A patch of protein surface that mixes charged side chains, exposed backbone and greasy groups sets a binder an awkward problem. Any polar group that the binder covers loses its water and needs a new partner, while the nonpolar groups call for a close fit. The target here, a serine/threonine protein kinase from Archangiaceae (possibly just one domain of it), offered such a patch across its strands, loops and helices.

The target sequence: MVLSVLVSLLVVTAPSGDGWNTYANSRYGYSVAVPAGLQGQGESGNGDGQEFQDSTGKAVLKVWASPVVELDGTPESKTDLAWNRKAAVERWRKQKVRITYQPKGKGWWVLSGEDSQGRVLYLKQLEKEGVVYGFEWSHPKGAKAWQDATARIARDFKLP

The starting binder, a 119-residue nanobody: QVQLVESGGGLVQAGGSLRLSCAASGSISSKNITGWYRQAPGKQRELVATIDSGSTTHYADSVKGRFTISRDNAKNTVYLQMNSLKPEDTAVYYCRHIQFSVFSPAEYWGQGTQVTVSS

The two are predicted to dock like this:
């Protein structure tokens, strides 16, 4: 038996060197771009996601996924995209985050806000095939280091 | 992770009582909902009762006034006190535990415990 192995010519180029990384979640199959200078704080015990922080702790990316479930067996307790949005609005209210932008579309929504400590926040969630995926990005308002990070994180947040 | 151990099932005569226990172990979050579901032969699994971490309860109509769900936070255990049992309560009873990590629920089920109510 002759086994011929065709070596596919795959040219793998190094990253551009901008210091960004990718977090790929093995349990739920999503991936997210992680800004340069952020360090992972350890994947959660159930493997649903992770928090990343810069060296100051003031730039924070949280990313996760969760299944849609009925909490108390009633349809009103189904943890779908709309339920999660309502929960996020309530959480931000308790944290004194003022909502500044809140678009939504088919299968997704965004909340943008500003807290009382001068931080800006961007929270996006999407629902696909019974799973809600999301990230929350926050950093000091006006920080030049993070000027374009939100757009890149949102663009490169990829669902399986 | 969370493991659930149900106990307290068995055979009882109609009109009798049983108390089911669902002991949770592992990494238990402070914000959670625990409940009991049951499945009789040939039927779909149905809700019996739930209790959240703030002790707010919900009951199926078929068990209101007869069953009481309660919790002991020190033992991470949820109880279902079942009084005035009827043959129609015969089923496998499953514990369901939902807890919240940063933003998301995680769902766990026990293996089930048989309750048989004889006439």
């Amino acid at each position: 038996m002759v086994l011929s192995v065709l070596v596919s010519l795959l040219v793998v180029t190094a990253p551009s060197g901008d210091g960004w990384n990718t977090y790929a979640n093995s349990r739920y199959g999503y991936s997210v771009a992680v800004p340069a200078g952020l360090q992972g704080q350890g994947e959660s015990g159930n493997g649903d996601g992770q928090e990343f922080q810069d060296s100051t702790g003031k730039a924070v990316l949280k990313v996760w996924a969760s299944p849609v479930v009925e909490l108390d067996g009633t349809p009103e307790s189904k943890t779908d995209l709309a339920w999660n949005r309502k929960a996020a609005v309530e959480r931000w209210r308790k944290q004194k985050v003022r909502i500044t932008y809140q678009p939504k579309g088919k299968g997704w929504w965004v909340l943008s806000g500003e807290d009382s400590q001068g931080r800006v926040l961007y929270l996006k969630q999407l629902e696909k095939e019974g799973v809600v995926y999301g990230f929350e990005w926050s950093h000091p308002k006006g920080a030049k280091a993070w000027q374009d990070a939100t757009a890149r994180i949102a663009r490169d947040f990829k669902l399986p | 992770q969370v493991q659930l151990v149900e106990s307290g099932g068995g055979l009882v005569q109609a009109g009798g009582s049983l108390r089911l226990s669902c002991a949770a172990s592992g990494s238990i979050s402070s914000k959670n909902i625990t409940g009991w579901y049951r499945q009789a032969p040939g039927k779909q699994r149905e809700l019996v009762a739930t209790i959240d971490s703030g002790s707010t309860t919900h009951y199926a109509d078929s068990v209101k006034g007869r069953f009481t769900i309660s919790r002991d936070n020190a033992k991470n255990t949820v109880y279902l006190q079942m009084n005035s049992l009827k043959p129609e309560d015969t089923a496998v009873y499953y514990c369901r535990h939902i807890q919240f990590s940063v933003f998301s629920p995680a769902e766990y089920w026990g293996q089930g415990t048989q309750v048989t109510v004889s006439s």

Residues are numbered sequentially along each chain, without an antibody numbering scheme. All structures and outcomes came from comparing computer-predicted complexes, and none was measured.

In the starting model, the binder's Ile33, Ile98 and Phe100 gathered around the target's Leu71. Nearby, binder residues Thr50 and His58 lay against target residues Asp72 and Thr74, and the binder's Arg96 hydrogen-bonded to the backbone of Glu70. Further along the nanobody's CDR3 loop, Phe103 rested against the target's Lys62, Trp64 and Arg91, and Ser104 hydrogen-bonded to its Asp48. Each candidate was compared with the parent sequence, meaning the best design up to that point. Mutations were always in the binder.

The first candidate changed Ile98 to Val and Pro105 to Thr, both in CDR3, and was about as good a predicted binder as the parent sequence. Val98 kept the contact with the target's Leu71. Proline had only grazed the target's Ser66 and Thr79, and threonine was similarly loose beside Asp48, Ser66 and Pro67. The binder's Tyr108 gained a hydrogen bond to the target's Asn46, but neither mutation was kept.

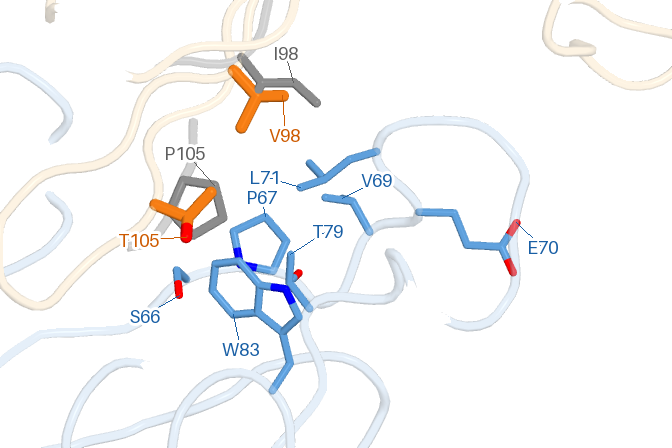
Ile98 to Val and Pro105 to Thr near the target's Ser66, Pro67 and Leu71, with old side chains in gray, new ones in orange and target residues in blue. Each close-up shows one of several predicted models, with close polar atoms joined by dashes; only those that persist from model to model count as bonds in the text.

Mutating Pro105 to Val alone gave a far better predicted binder. Val105 made a backbone hydrogen bond to the target's Ser66 and settled against Thr79, while the binder's Val102 gained contact with the target's Arg91. Valine has the backbone NH that proline lacks, which may have allowed the bond. Threonine has one too, however, so the fully nonpolar side chain probably helped as well. This became the parent sequence.

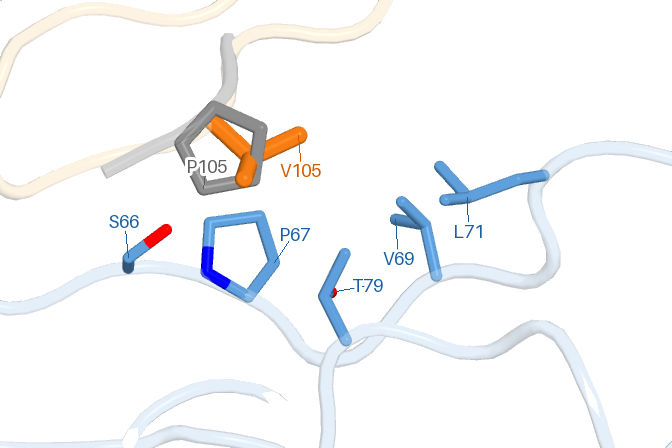
Pro105 to Val, with the target's Ser66, Pro67 and Thr79.

Next door, Ala106 to His made the design more likely to bind, by the model. Alanine had hardly reached the target's Asn46, whereas histidine hydrogen-bonded to both Asn46 and Asp48. Its ring can donate and accept hydrogen bonds, which plausibly suited this polar loop. The binder's Ser104 also picked up a bond to the backbone of the target's Ala65. His106 was carried forward.

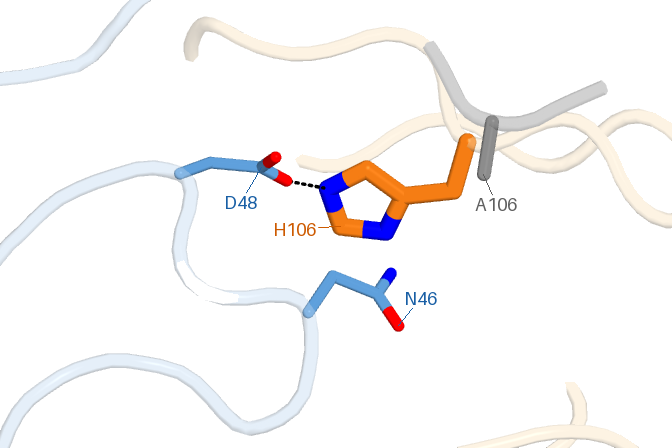
Ala106 to His beside the target's Asn46 and Asp48.

Changing Phe103 to Tyr left predicted binding essentially unchanged. Phenylalanine had sat against the target's Lys62, Trp64, Arg91 and Glu136. Tyrosine kept all of these but Glu136, and added a hydrogen bond to Lys62 and a backbone bond to Trp64. The new bonds may only have repaid the cost of taking polar groups out of water. The parent sequence kept Phe103.

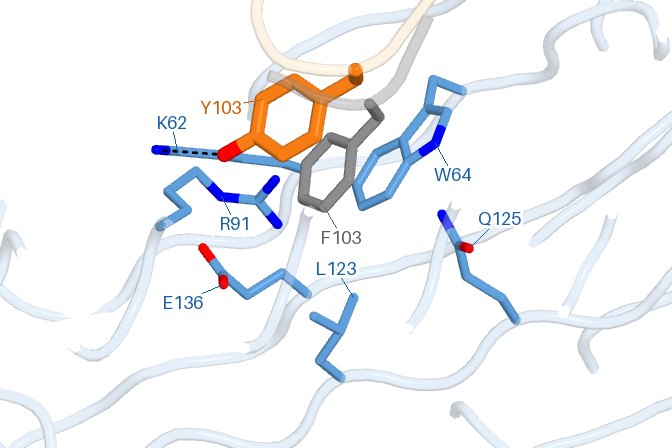
Phe103 to Tyr among the target's Lys62, Trp64, Arg91 and Glu136.

With His106 mutated to Gly, the candidate was a poorer predicted binder. The bonds to the target's Asn46 and Asp48 vanished, and glycine made no lasting contact. The binder's Ser104 switched from the Ala65 backbone back to Asp48, which apparently did not compensate. Histidine stayed.

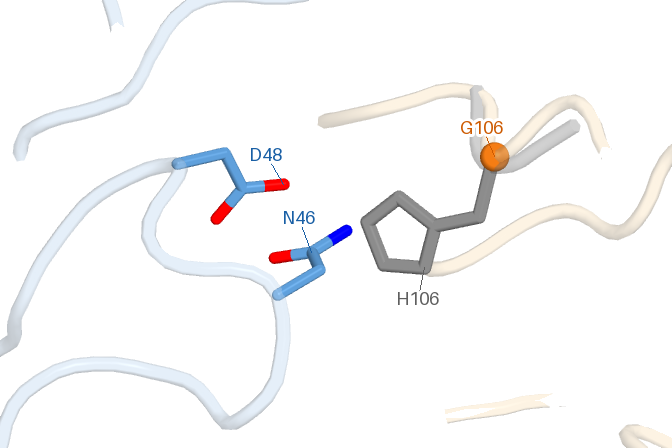
His106 to Gly, with the target's Asn46 and Asp48.

A candidate combining Val105 to Gly with Tyr108 to Trp was far less likely to bind, by the model. In the parent sequence, Val105 had engaged the target's Ser66 and Thr79, and Tyr108 had just brushed Asn46. The new complex could not be modelled with confidence, so its contacts offered no explanation. Glycine may have loosened the loop, but the tryptophan could also have been responsible. Both mutations were dropped.

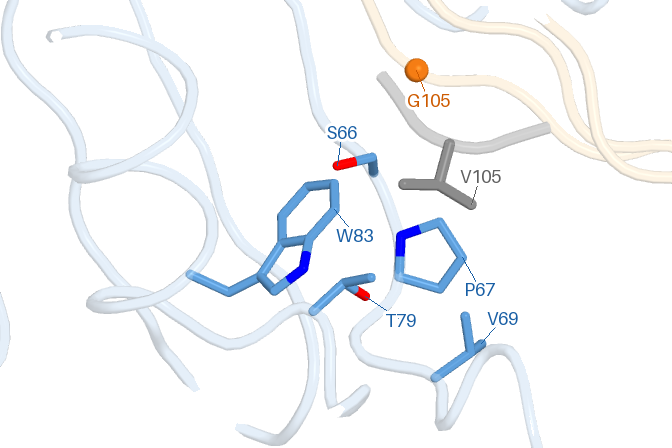
Val105 to Gly near the target's Ser66, Pro67 and Thr79.

Reverting Val105 to Pro produced a much poorer predicted binder. The backbone bond to the target's Ser66 shrank to a faint touch, the Thr79 contact disappeared, and the binder's Ser104 lost its bond to Ala65. Proline seemed to stop this stretch of CDR3 from lying along the target's strand, and valine was retained.

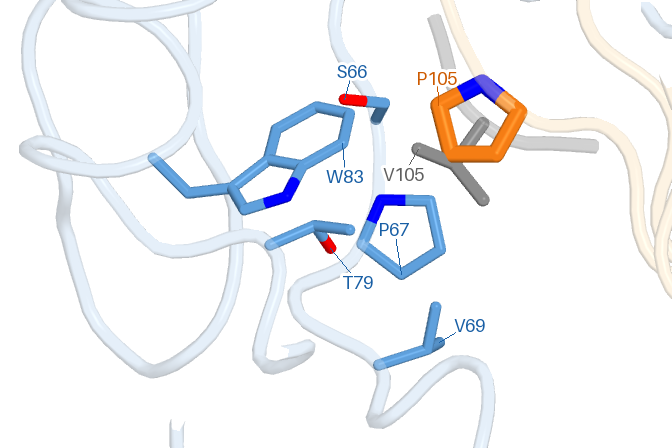
Val105 to Pro, with the target's Ser66, Pro67 and Thr79.

Ser104 to Arg made binding much less likely in the model. Arginine gave up serine's bond to the backbone of the target's Ala65, lay against Asp48 and Trp64, and formed a salt bridge with Asp48. The binder's Val102 also gained a backbone bond to the target's Arg91. These attractive-looking contacts did not explain the result, though such a long side chain may have been hard to accommodate. It was not kept.

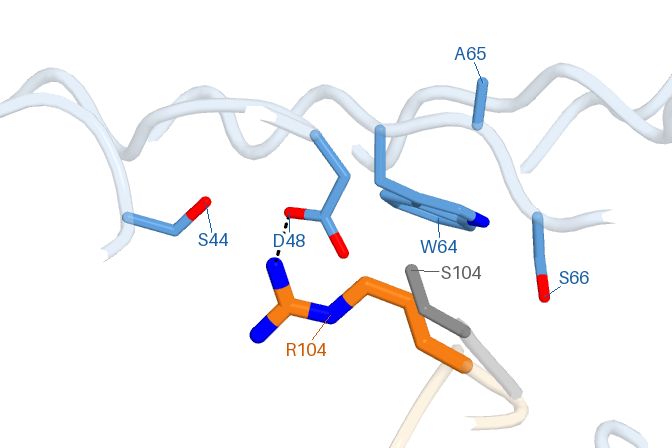
Ser104 to Arg beside the target's Asp48, Trp64 and Ala65.

Mutating Ser104 to Ala made no real difference to predicted binding. Alanine lost the bond to the target's Ala65 and only skimmed Asp48, Ala65 and Ser66. That bond was apparently dispensable when a small side chain took serine's place. The parent sequence stayed as it was.

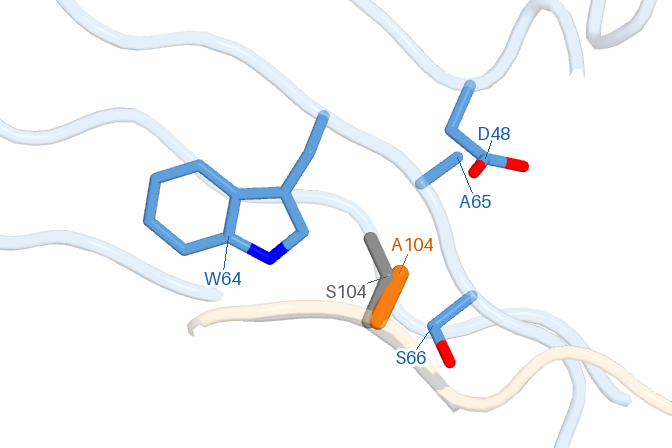
Ser104 to Ala, with the target's Asp48, Ala65 and Ser66.

Together, Phe103 to Tyr and Ser104 to Thr yielded a better predicted binder. Tyr103 preserved the ring's contacts with the target's Lys62, Trp64 and Arg91 and hydrogen-bonded to Lys62 and Glu136. Thr104 traded the Ala65 bond for one to Asp48 and nestled against Asp48, Trp64 and Ser66, a fit its extra methyl group may have helped. Since tyrosine alone had been neutral, the gain probably came from threonine or from the pairing. Both entered the parent sequence.

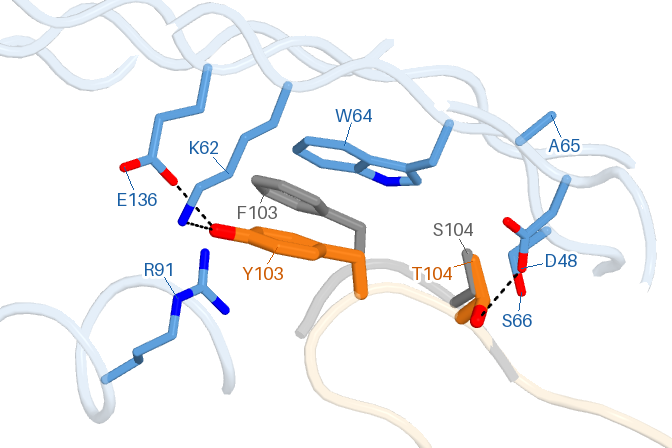
Phe103 to Tyr and Ser104 to Thr, with the target's Asp48, Lys62, Trp64, Ser66 and Glu136.

Over in CDR1, Lys31 to Asp left the design about equally likely to bind, by the model. Neither residue held a contact with the target, which probably explains why reversing the charge mattered so little. Lys31 remained.

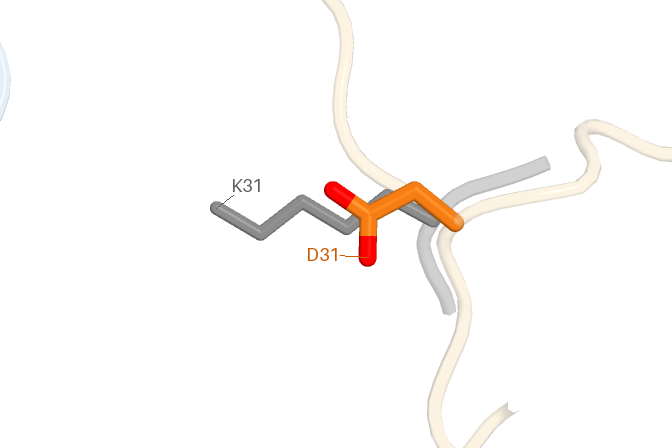
Lys31 to Asp, with no target residue close enough to be drawn.

The candidate carrying Thr104 to Gly was a far poorer predicted binder. Threonine's bond to the target's Asp48 and its close fit against Trp64 and Ser66 gave way to a glancing contact with Ser66. The binder's His106 gained contact with Asp48, including a hydrogen bond, and its Gln1 met the target's Gly45, but these did not make up the loss. Glycine likely left a gap and a floppier loop, and it was discarded.

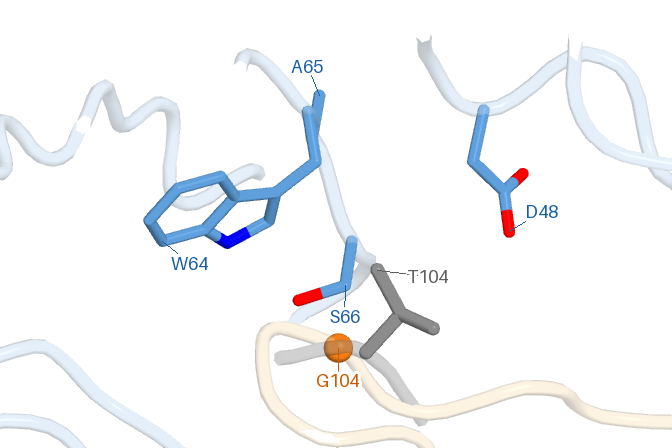
Thr104 to Gly near the target's Asp48, Trp64 and Ser66.

Replacing Thr104 with Tyr also left the design far less likely to bind, by the model. Despite its size, tyrosine made only marginal contact with the target's Asp48 and Ser66, without threonine's hydrogen bond. The binder's Val105 also came away from Thr79, suggesting that the ring did not fit and disturbed its neighbor. Threonine stayed.

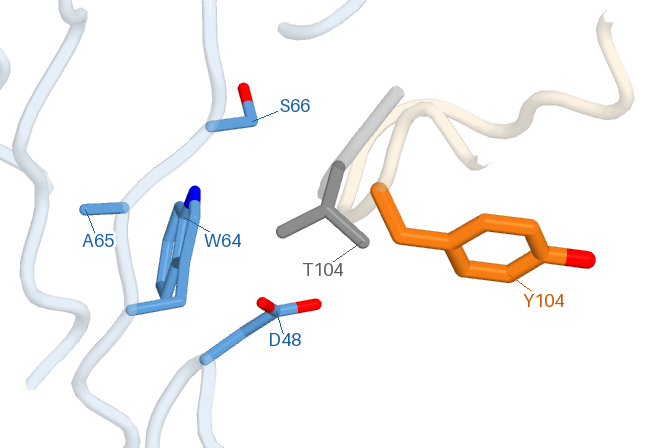
Thr104 to Tyr, with the target's Asp48, Trp64 and Ser66.

Thr104 to Gln resulted in a poorer predicted binder. Glutamine kept a hydrogen bond to the target's Asp48 and still lay against Trp64 and Ser66, though it fitted less closely against Asp48 itself. The binder's Tyr103 and Val105 even gained contacts with Glu136 and Trp83, respectively. The contacts hardly accounted for the decline, but a longer, more flexible side chain may have cost more to hold still. The mutation was set aside.

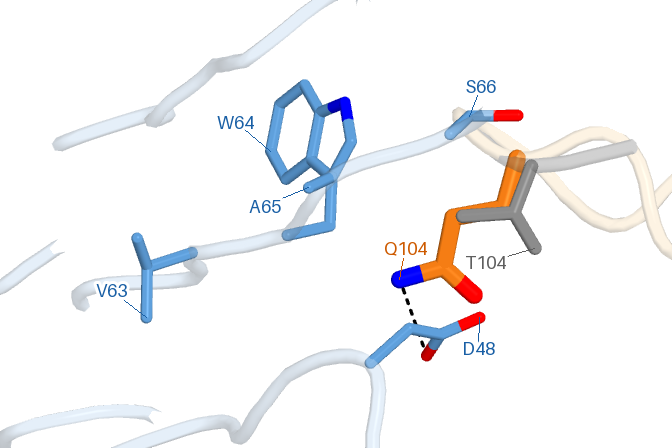
Thr104 to Gln beside the target's Asp48, Trp64 and Ser66.

When Phe100 was mutated to Tyr, the model judged the design less likely to bind. Phenylalanine had touched both Leu71 and Trp83 of the target, and tyrosine kept only Leu71. The binder's Thr104 lost its bond to Asp48, although Ile33 gained contact with the target's Asp72 and Tyr103 a backbone bond to Trp64. The added hydroxyl may have been unwelcome in this nonpolar spot, and it was not adopted.

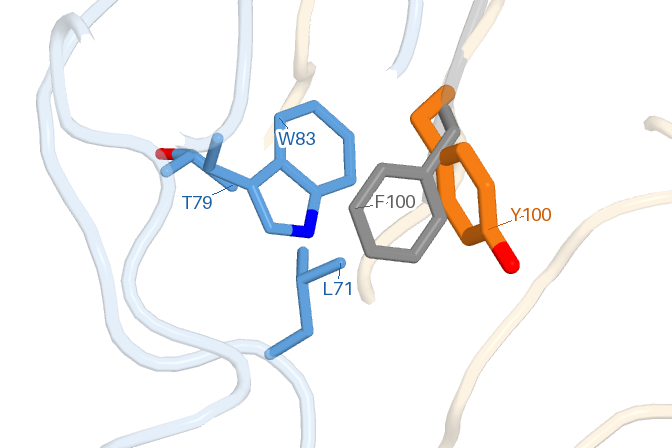
Phe100 to Tyr near the target's Leu71 and Trp83.

Pairing Phe100 to Ile with Val102 to Thr gave a better predicted binder. Ile100 touched the target's Leu71 and Trp83 more lightly than phenylalanine had, and Thr102 leaned on Arg91 just as valine did. The binder's Val105 shifted from Thr79 to Pro67. The loop may have seated differently, but the contacts gave no clear reason for the gain, and neither mutation was tested alone. Both were carried forward.

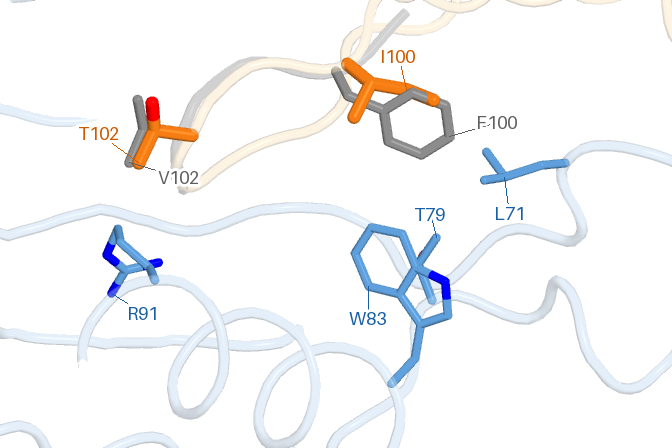
Phe100 to Ile and Val102 to Thr, with the target's Leu71, Trp83 and Arg91.

Glu107 to Gly made for a poorer predicted binder. Glutamate had only brushed the target's Val69, and glycine held no contact. Elsewhere, the binder's Arg96 lost its bond to the backbone of Glu70, while its Leu47 gained contact with the target's Gly73. Glu107 may therefore have mattered mainly by supporting the loop's shape or positioning Arg96. The parent sequence kept it.

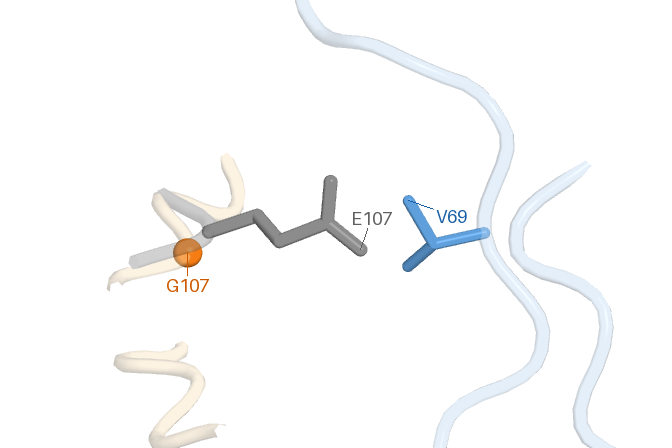
Glu107 to Gly beside the target's Val69.

Val105 to Pro, tried on the current parent sequence, again made binding far less likely in the model. The backbone bond to the target's Ser66 and the contact with Pro67 were lost, leaving a slight touch on Ser66, and the binder's Thr104 no longer sat snugly against Asp48. The mutations gained in the meantime had not made proline tolerable, so Val105 stayed.

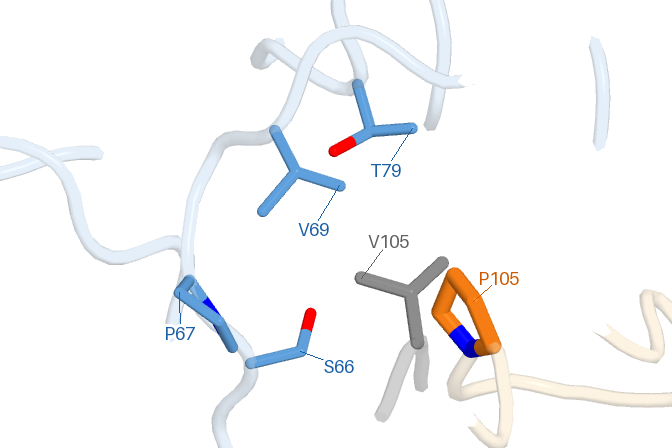
Val105 to Pro near the target's Ser66 and Pro67.

The best design overall carried Phe100 to Ile, Val102 to Thr, Phe103 to Tyr, Ser104 to Thr, Pro105 to Val and Ala106 to His, all in CDR3. It was a far better predicted binder than the starting nanobody, and its interface was modelled with confidence.

Its sequence: QVQLVESGGGLVQAGGSLRLSCAASGSISSKNITGWYRQAPGKQRELVATIDSGSTTHYADSVKGRFTISRDNAKNTVYLQMNSLKPEDTAVYYCRHIQISTYTVHEYWGQGTQVTVSS

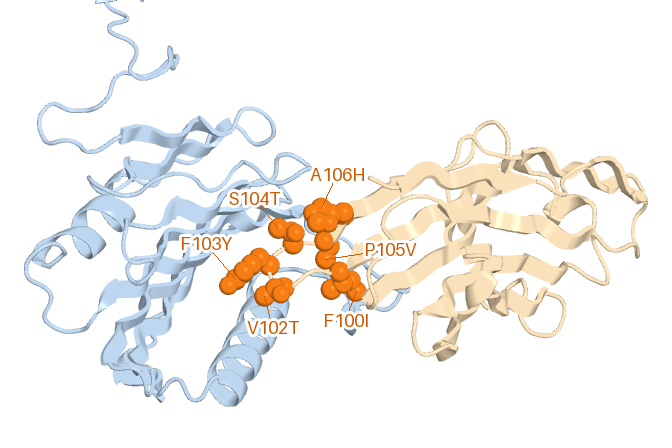
The whole final complex, with the target in pale blue, the binder in pale orange and the side chains that differ from the start as orange spheres.

For this target, the predictions favored a CDR3 lying along the strand from Trp64 to Pro67, with binder positions 103 to 106 carrying much of the interface. Position 103 suited an aromatic ring against the target's Lys62, Trp64 and Arg91, with tyrosine also able to bond to Lys62 and Glu136. Position 104 favored a compact side chain, and the best designs had threonine there, bonded to Asp48. Position 105 favored valine, with a nonpolar side chain and a backbone free to bond to Ser66. At 106, the model preferred histidine for reaching Asn46 and Asp48.

Around that core, the favored design kept the binder's Ile33 and Ile98 against the target's Leu71, Thr50 and His58 against the Asp72 loop, and Arg96 bonded to the Glu70 backbone, although these contacts went largely untested. Isoleucine at 100 and threonine at 102 were favored as a pair. The predictions argued against proline at 105, long or bulky side chains at 104, tyrosine at 100, and glycine at 104, 106 or 107. At this site, even a new salt bridge was no guarantee of better predicted binding.